The target is molybdopterin converting factor subunit 1 from Oceanospirillales: MKVIFFAALKEQLATAELELTTEQASSIDSVAQLKHYLIGQNPAWQPHLDKPNILCAVNQTIVNNPEHSLKYGDEVAFFPPVTGG

The starting antibody Fv, with heavy (HC) and light (LC) chains each numbered sequentially, is: VH: EVQLVESGGGVVQPGRSLRLSCAASGFYFEKSSHHWVRQAPGKGLEWVAVILNFGNFTYYADSVKGRFTISRDNSKSTLYLQMNNLRAEDTAVYYCARVDVDYDDDDYDDYSLYTYWGQGTLVTVSS VL: QSVLTQPPSVSAAPGQKVTISCSGSSSNIGGNKVSWYQQLPGTAPKLLIYDNNKRPSGIPDRFSGSKSGTSATLGITGLQTGDEADYYCGTLDENGLVLVFGGGTKLTVL

The two are predicted to dock like this:
Amino acid sequence: MKVIFFAALKEQLATAELELTTEQASSIDSVAQLKHYLIGQNPAWQPHLDKPNILCAVNQTIVNNPEHSLKYGDEVAFFPPVTGG
Amino acid sequence: EVQLVESGGGVVQPGRSLRLSCAASGFYFEKSSHHWVRQAPGKGLEWVAVILNFGNFTYYADSVKGRFTISRDNSKSTLYLQMNNLRAEDTAVYYCARVDVDYDDDDYDDYSLYTYWGQGTLVTVSS
Amino acid sequence: QSVLTQPPSVSAAPGQKVTISCSGSSSNIGGNKVSWYQQLPGTAPKLLIYDNNKRPSGIPDRFSGSKSGTSATLGITGLQTGDEADYYCGTLDENGLVLVFGGGTKLTVL
């Protein structure tokens, strides 16, 4: 599972992308669970990644449901809104 | 100087596919969001899909999700709408629209939002 | 149906003034810039007002826009028969993804 951070979020997290192993991704079934896992690995990310206006795309399609299903091999991107920076 | 010209409309039977194109001129395609908006005969404007400039992220209206795919080819300055499994309710004039969002360096609520429209292409889904 | 509410029709005599209302919510008009579009019969929409109250080049100053709270208004003075059209308000949603429109208002110049 590949995770990508765009725009100001990339700078705030000091991370452009990361790859989860199959074992790491095995317990991650949704966008919400992915966020929880990432914040658990780096608690300093919480104020940037856990904002209500952070957008998520799965395989380049933006999703609005935090329970949107994920599978290993998915590419997940997080980014701030176009009009909200 | 921004011009948007749609093409690819026509008459098709339900369940068939069409691909719409939108040729853009005068363009910085990468710094805007590009949309498809449709208008059924005698009806109002209905937003269909968007592709964002950065990352090529897409979003869809629930009525078309899973059937329509928005895409672009920057080398040809062209936006596409692939429409699969067409239904009678998809009958409409399809417009491409470009939304420019320009942020001021002061960065409060100081942004400018400007919309450009193409002339439309008619899609008729009829048995 | 439409997310933004407009009256379905308005009318006035040539030379008169009309206003067209657009009612939304805090999630659209309340926090976002409002645009107005003119659609002449058989043609595409055309940007008439952007950023609540600004006119694109070539739009005469008898067209004006305003926004208050969760509502917006288009004003047209000195009505001409060529102003007969459908008028739509629109904005982006709170994430900047979706173009949100009113149901349209048909203007008749009698």

Every structure and every verdict on binding here is a prediction from a modelled interface, not a measurement.

What happens when HC T58Y, HC Y103N and LC G96L enter the starting design together?

The modelled interface deteriorates sharply, and the starting design remains the incumbent, the best so far. In it, HC T58 in CDR-H2 pairs its backbone with target Q60 and I62, HC Y103 in CDR-H3 hydrogen-bonds to the backbone of target V82, and LC G96 grazes target V82 and T83. The variant cannot be placed reliably, so the damage cannot be traced to one mutation.

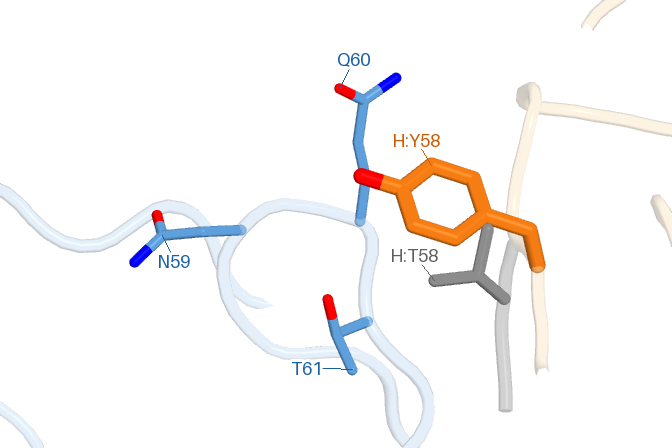
HC T58Y is shown with target N59, Q60 and T61, with the old side chain gray, the new one orange and target residues blue. In every panel, a dashed line is a polar contact in that particular model; the text counts only contacts that most of the models share.

How does LC E94K, a charge reversal in CDR-L3, fare?

It is predicted to strengthen binding, and the variant becomes the incumbent. The glutamate has no lasting contact, and the lysine only brushes target P81 and T83. However, neighbouring LC N95 gains a backbone-to-backbone hydrogen bond with target V82, and HC F54 gains packing on V82 while HC V101 loses it. The benefit may therefore be indirect, arising from how the loop settles.

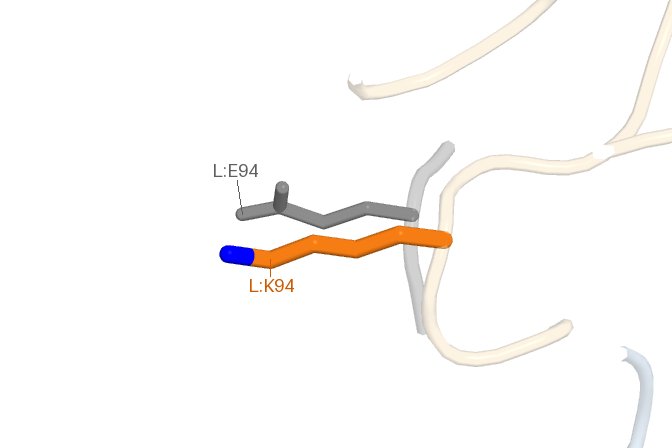
LC E94K is shown, with no target residue near enough to draw.

What does HC Y59N do in CDR-H2?

The modelled interface deteriorates, so the tyrosine stays. Both side chains pack against target I62, but the shorter asparagine lacks the hydrogen bond to target N64. The pose also shifts, and HC Y103 loses its bond to the target V82 backbone. In this setting, tyrosine's reach seems to help hold the binder in position.

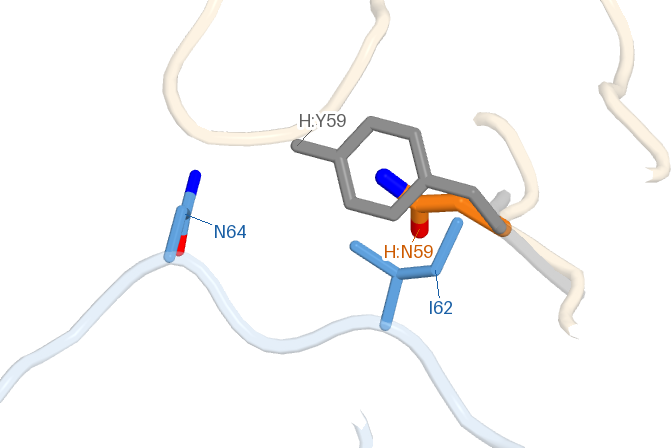
HC Y59N is shown with target I62 and N64.

What follows from changing three consecutive residues with HC F57M, T58W and Y59F?

Predicted binding weakens greatly, and the incumbent stands. HC F57 normally covers a largely nonpolar patch made of target F6, A57, Q60, I62, A77 and F79. The variant alters that contact, puts a bulky ring on the backbone-pairing HC 58, and removes the HC Y59 hydroxyl, the likely partner of target N64. No dependable pose emerges to show which matters most.

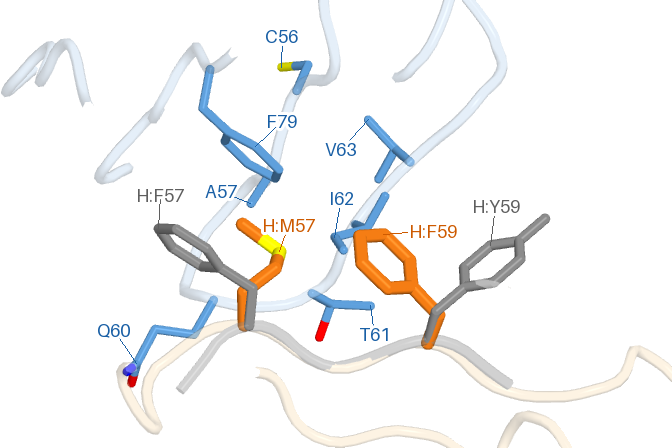
HC F57M and Y59F are overlaid on the earlier pose, with target residues including A57, Q60, I62 and F79.

How do HC F57W, HC Y59V and LC N95I compare with the incumbent?

The modelled interface deteriorates severely, and none is kept. Tryptophan may be too large for the patch under HC 57, and valine cannot supply a side-chain hydrogen bond to target N64. LC N95I also alters a residue that rests on target L55 and bonds to V82. These remain guesses, because the variant's placement is uncertain.

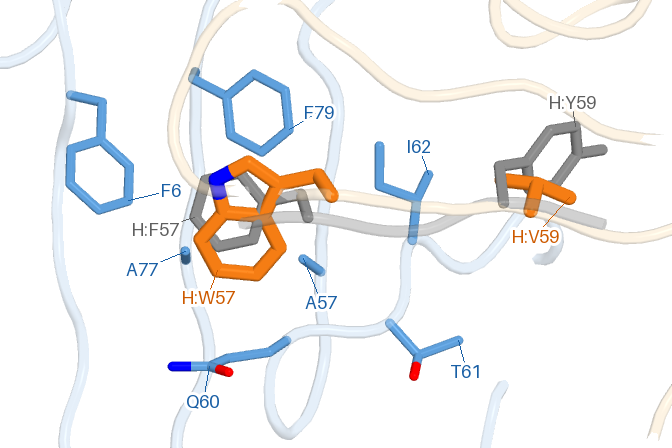
HC F57W and Y59V appear with target residues including F6, A57, I62 and F79.

What is the effect of HC G55I, V101P and Y111F?

They are predicted to weaken binding greatly and are discarded. In the incumbent, the HC G55 backbone hydrogen-bonds to target Q60, while HC V101 and Y111 in CDR-H3 lie against target T83. Removing a glycine and adding a proline both restrict the backbone and could distort these loops, although the model gives no trustworthy arrangement to confirm it.

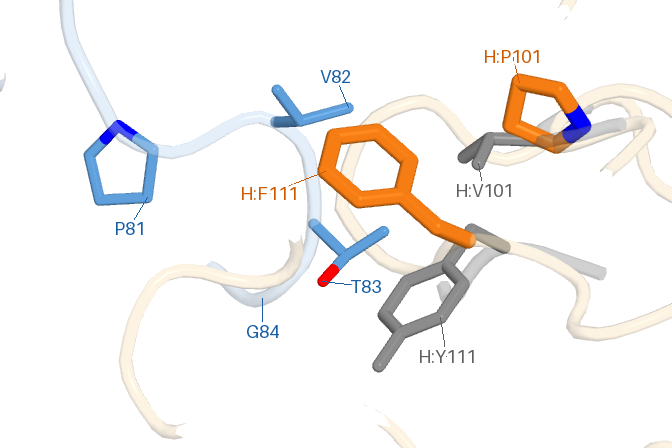
HC Y111F and V101P are overlaid on the earlier pose, with target P81, V82, T83 and G84.

Where do HC F54E, HC F57L and LC L97W lead?

The modelled interface deteriorates markedly, leaving the incumbent in place. All three original residues make nonpolar contacts: HC F54 with target F79 and V82, HC F57 with the patch around target F6, and LC L97 with target L55 and I62. A charge or extra bulk could disrupt this packing, but the variant finds no settled pose to inspect.

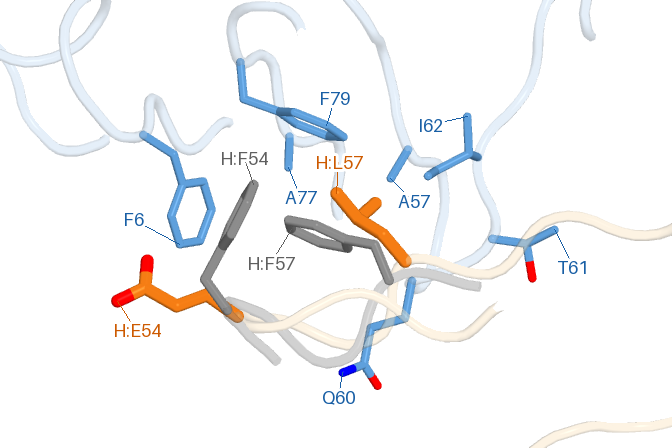
HC F57L and F54E are overlaid on the earlier pose, with target residues including F6, I62 and F79.

What does the charge reversal HC K31D do in CDR-H1?

It is predicted to weaken binding, so the lysine is retained. Lysine rests against target V82, whereas aspartate makes no persistent contact. Since valine is uncharged, the useful feature may be lysine's long hydrocarbon stem, though a wider electrostatic effect is also possible.

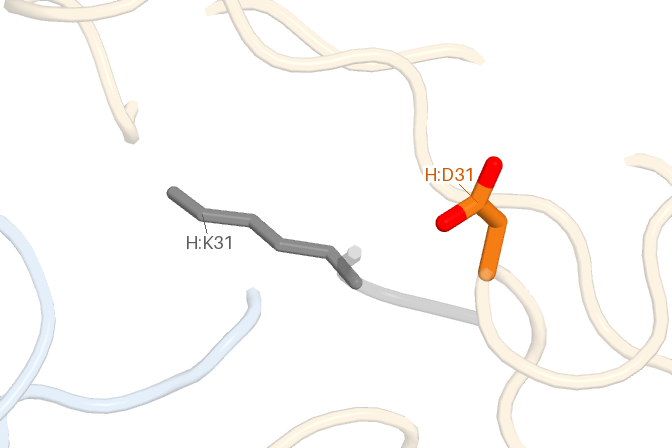
HC K31D is shown with the old binder overlaid on the new pose and no target residue near enough to draw.

How does a variant with HC L113G, LC D93F and LC N95S perform?

Its modelled interface deteriorates, and it is set aside. HC 113 and LC 93 lose their faint contacts with target T83. LC S95 only skims the surface where asparagine packs on target L55 and bonds to V82. The pose shifts, and hydrogen bonds from HC Y103 to target V82 and from LC N32 to target T83 disappear. Together, the mutations appear to loosen the hold on the target's C-terminal tail.

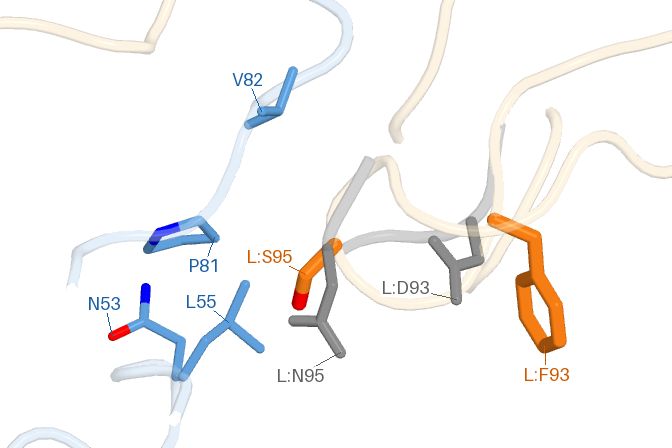
LC N95S and D93F are shown with target N53, L55, P81 and V82.

What comes of HC L52I, HC T58R and LC N32Q?

The modelled interface improves, and all three are carried forward. In CDR-L1, LC N32 hydrogen-bonds to target T83, while the longer glutamine packs on T83 and bonds to the backbone of V82 and G84. HC 52 moves its packing from target V82 to F79. HC R58 preserves the backbone pairing with target Q60 and I62 but loses threonine's extra bond to Q60.

Elsewhere, HC Y108 gains contact with target P80, while target V82 loses the HC F54 packing and the HC Y103 bond. A better grip on the tail's backbone is a plausible cause, but no mutation is tested alone.

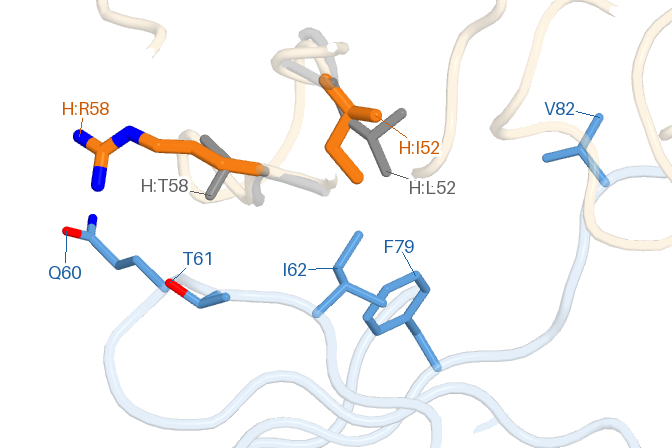
HC T58R and L52I are shown with target Q60, T61, I62, F79 and V82.

What if the incumbent receives HC R58S, LC K94Y and LC N95M?

Predicted binding weakens greatly, and the variant is dropped. HC S58 keeps the backbone pairing and even restores the extra bond to target Q60. LC Y94, however, loses lysine's light touch on the tail. LC M95 still packs on target L55 but no longer bonds to V82, and LC Q32 loses a bond to target G84. The losses point toward the light chain without proving it responsible.

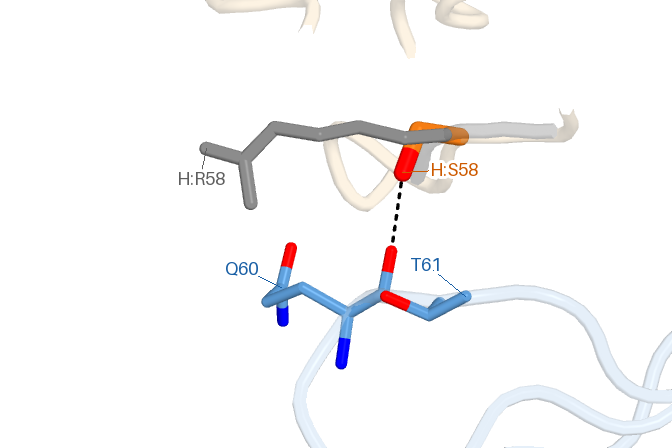
HC R58S is shown with target Q60 and T61.

How does the design respond to HC F57I, LC G31S and LC K33Y?

The modelled interface improves, making this variant the incumbent. HC I57 retains target F6, A57, I62 and F79 while giving up Q60 and A77, so an aromatic ring is not essential there. LC S31 keeps glycine's backbone bond with target G84. LC Y33 lies against target G84 and G85, where lysine only grazes G84, and HC Y60 gains contact with target T61. Glycines expose their backbone to a flat ring, which may explain part of the gain.

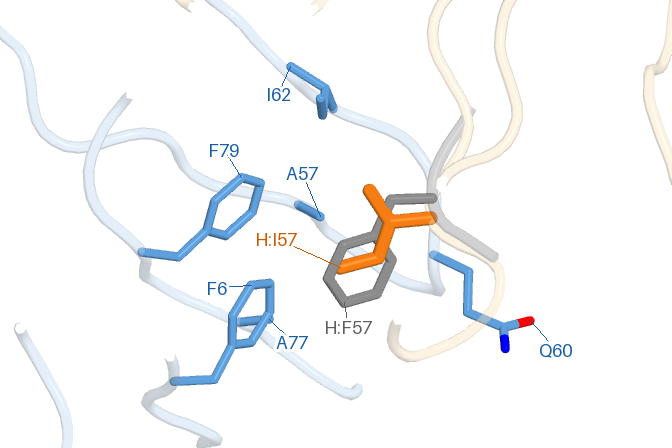
HC F57I is shown with target F6, A57, Q60, I62, A77 and F79.

What results from HC Y111T, LC K94M and LC N95W?

The combination is predicted to weaken binding and is not adopted. LC W95 keeps the backbone bond with target V82 but trades L55 for P52, N53 and P81, and the faint contacts of LC 94 move from the tail to target L55 and N64. HC T111 keeps target V82 but loses G84. LC S31 also loses its bond to target G84, and LC L97 leaves target L55. Tryptophan's new packing apparently fails to compensate.

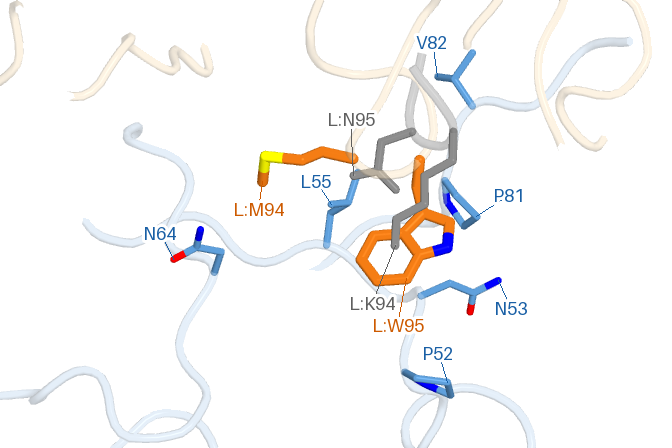
LC N95W and K94M appear with target P52, N53, L55, N64, P81 and V82.

How do HC R58Y, HC D106Q and LC N52Y fare together?

The modelled interface deteriorates steeply, and the incumbent holds. Beforehand, HC D106 and LC N52 merely brush target E11 and G85, respectively, whereas HC R58 pairs with the target backbone. As with the earlier aromatic residues at HC 58, no reliable pose results. That suggests a poor fit for rings there, although other mutations accompany them each time.

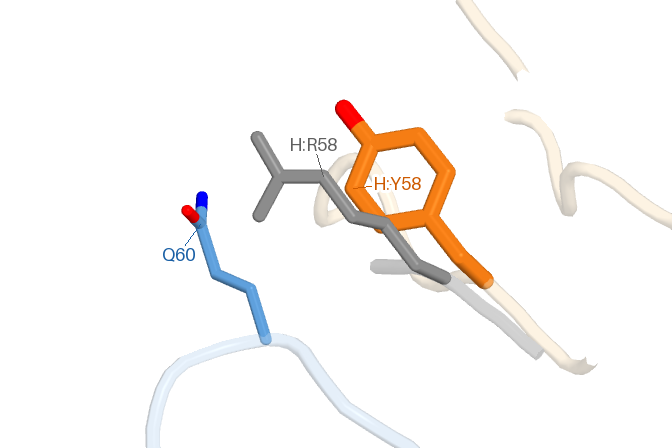
HC R58Y is shown with target Q60.

What does LC Y33V do on its own?

Predicted binding weakens, so the tyrosine remains. Valine loses the packing on target G84 and G85, the pose shifts, and LC S31 loses its bond to G84. HC Y103 and Y111 also leave target V82. New contacts from HC F54, I57 and V101 to target F79, Q60 and T83, respectively, do not make up the difference. This single mutation supports the idea that the ring steadies the end of the tail.

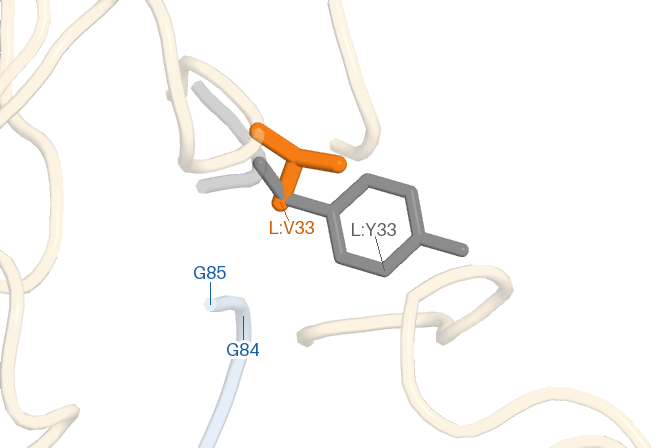
LC Y33V is shown with target G84 and G85.

What happens with HC I57D, Y103F and Y108R?

The modelled interface deteriorates drastically, and all three are rejected. Aspartate puts a charge where isoleucine meets the target's nonpolar patch, probably at a high cost in lost hydration. Both CDR-H3 tyrosines pack on target V82 in the incumbent, so their replacement may also contribute. Without a credible pose, these effects cannot be examined.

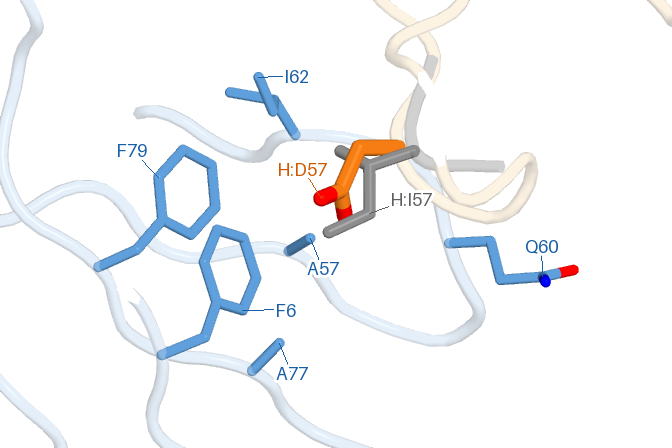
HC I57D is overlaid on the earlier pose, with target F6, A57, Q60, I62, A77 and F79.

Where do HC F54Y, D105Y and Y108L take the design?

They are predicted to weaken binding severely, and the incumbent is unchanged. In it, HC F54 rests on target F6, HC D105 skims target A7, and HC Y108 meets target V82. A buried hydroxyl or a reshaped CDR-H3 could be responsible, but the variant's position is too uncertain for contacts to explain the result.

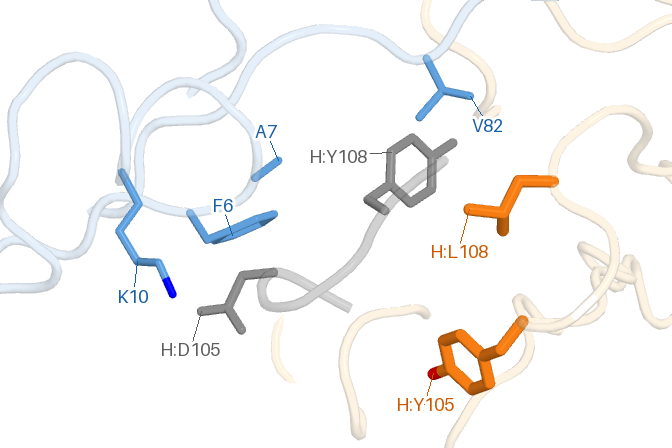
HC Y108L and D105Y are overlaid on the earlier pose, with target F6, A7, K10 and V82.

What is the outcome of HC F54L, Y59N and D105I?

The modelled interface improves, and this variant takes over as incumbent. HC L54 keeps target F6 and adds F79. HC I105 lightly touches target A8 as well as A7, and LC N52 gains a hydrogen bond to the target G85 backbone. HC N59 again keeps target I62 and loses N64. Since HC Y59N is unfavorable alone in an earlier incumbent, either its companions outweigh the cost or the changed surroundings reduce it.

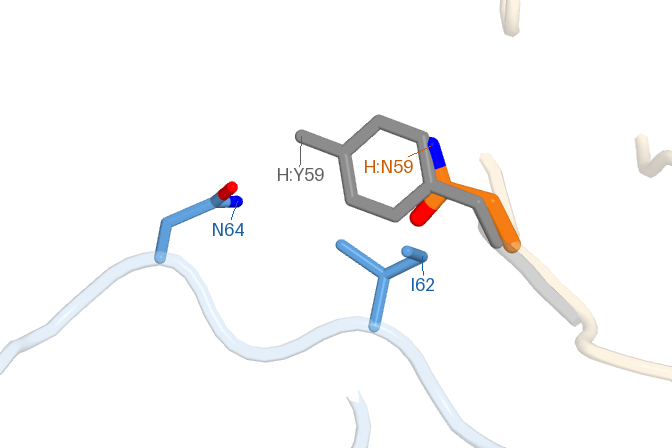
HC Y59N appears with target I62 and N64.

This variant is the best overall, with a confidently modelled interface and predicted binding far stronger than at the start. It carries HC L52I, F54L, F57I, T58R, Y59N and D105I, together with LC G31S, N32Q, K33Y and E94K.

Its sequence is: VH: EVQLVESGGGVVQPGRSLRLSCAASGFYFEKSSHHWVRQAPGKGLEWVAVIINLGNIRNYADSVKGRFTISRDNSKSTLYLQMNNLRAEDTAVYYCARVDVDYDIDDYDDYSLYTYWGQGTLVTVSS VL: QSVLTQPPSVSAAPGQKVTISCSGSSSNIGSQYVSWYQQLPGTAPKLLIYDNNKRPSGIPDRFSGSKSGTSATLGITGLQTGDEADYYCGTLDKNGLVLVFGGGTKLTVL

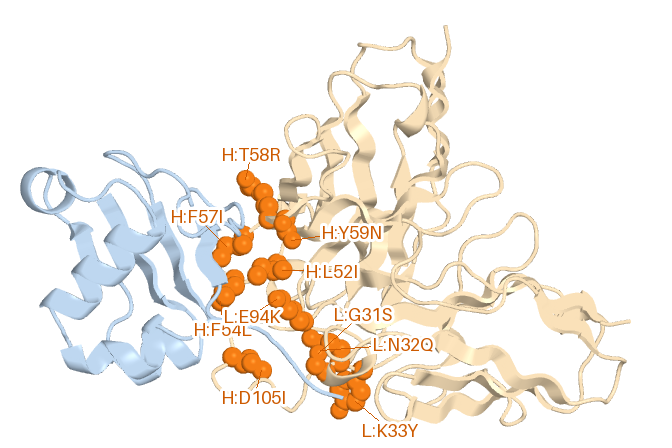
The whole final complex shows the target in pale blue, the binder in pale orange and the side chains that differ from the start as orange spheres.

The predictions favor a binder that holds two regions of this target. On the patch formed by target F6, A57, I62 and F79, they favor moderately sized nonpolar side chains, such as HC L54 and I57, with LC L97 covering target L55 and I62 alongside. HC G55 and R58 secure the edge through backbone hydrogen bonds around target Q60.

Along the tail, from target V82 to G85, they favor backbone hydrogen bonds surrounded by aromatic packing. LC S31, Q32, N52, K67 and N95 supply the bonds, while LC Y33 and HC Y103, Y108 and Y111 supply the rings, helped by HC V101. Single mutations directly support tyrosine at LC 33 and lysine at LC 94 and HC 31.

The predictions disfavor acidic residues at HC 54 and 57, aromatic residues at HC 58, backbone restrictions at HC 55 and 101, and replacement of LC N95. These cautions are less certain, because each comes from mutations made in combination.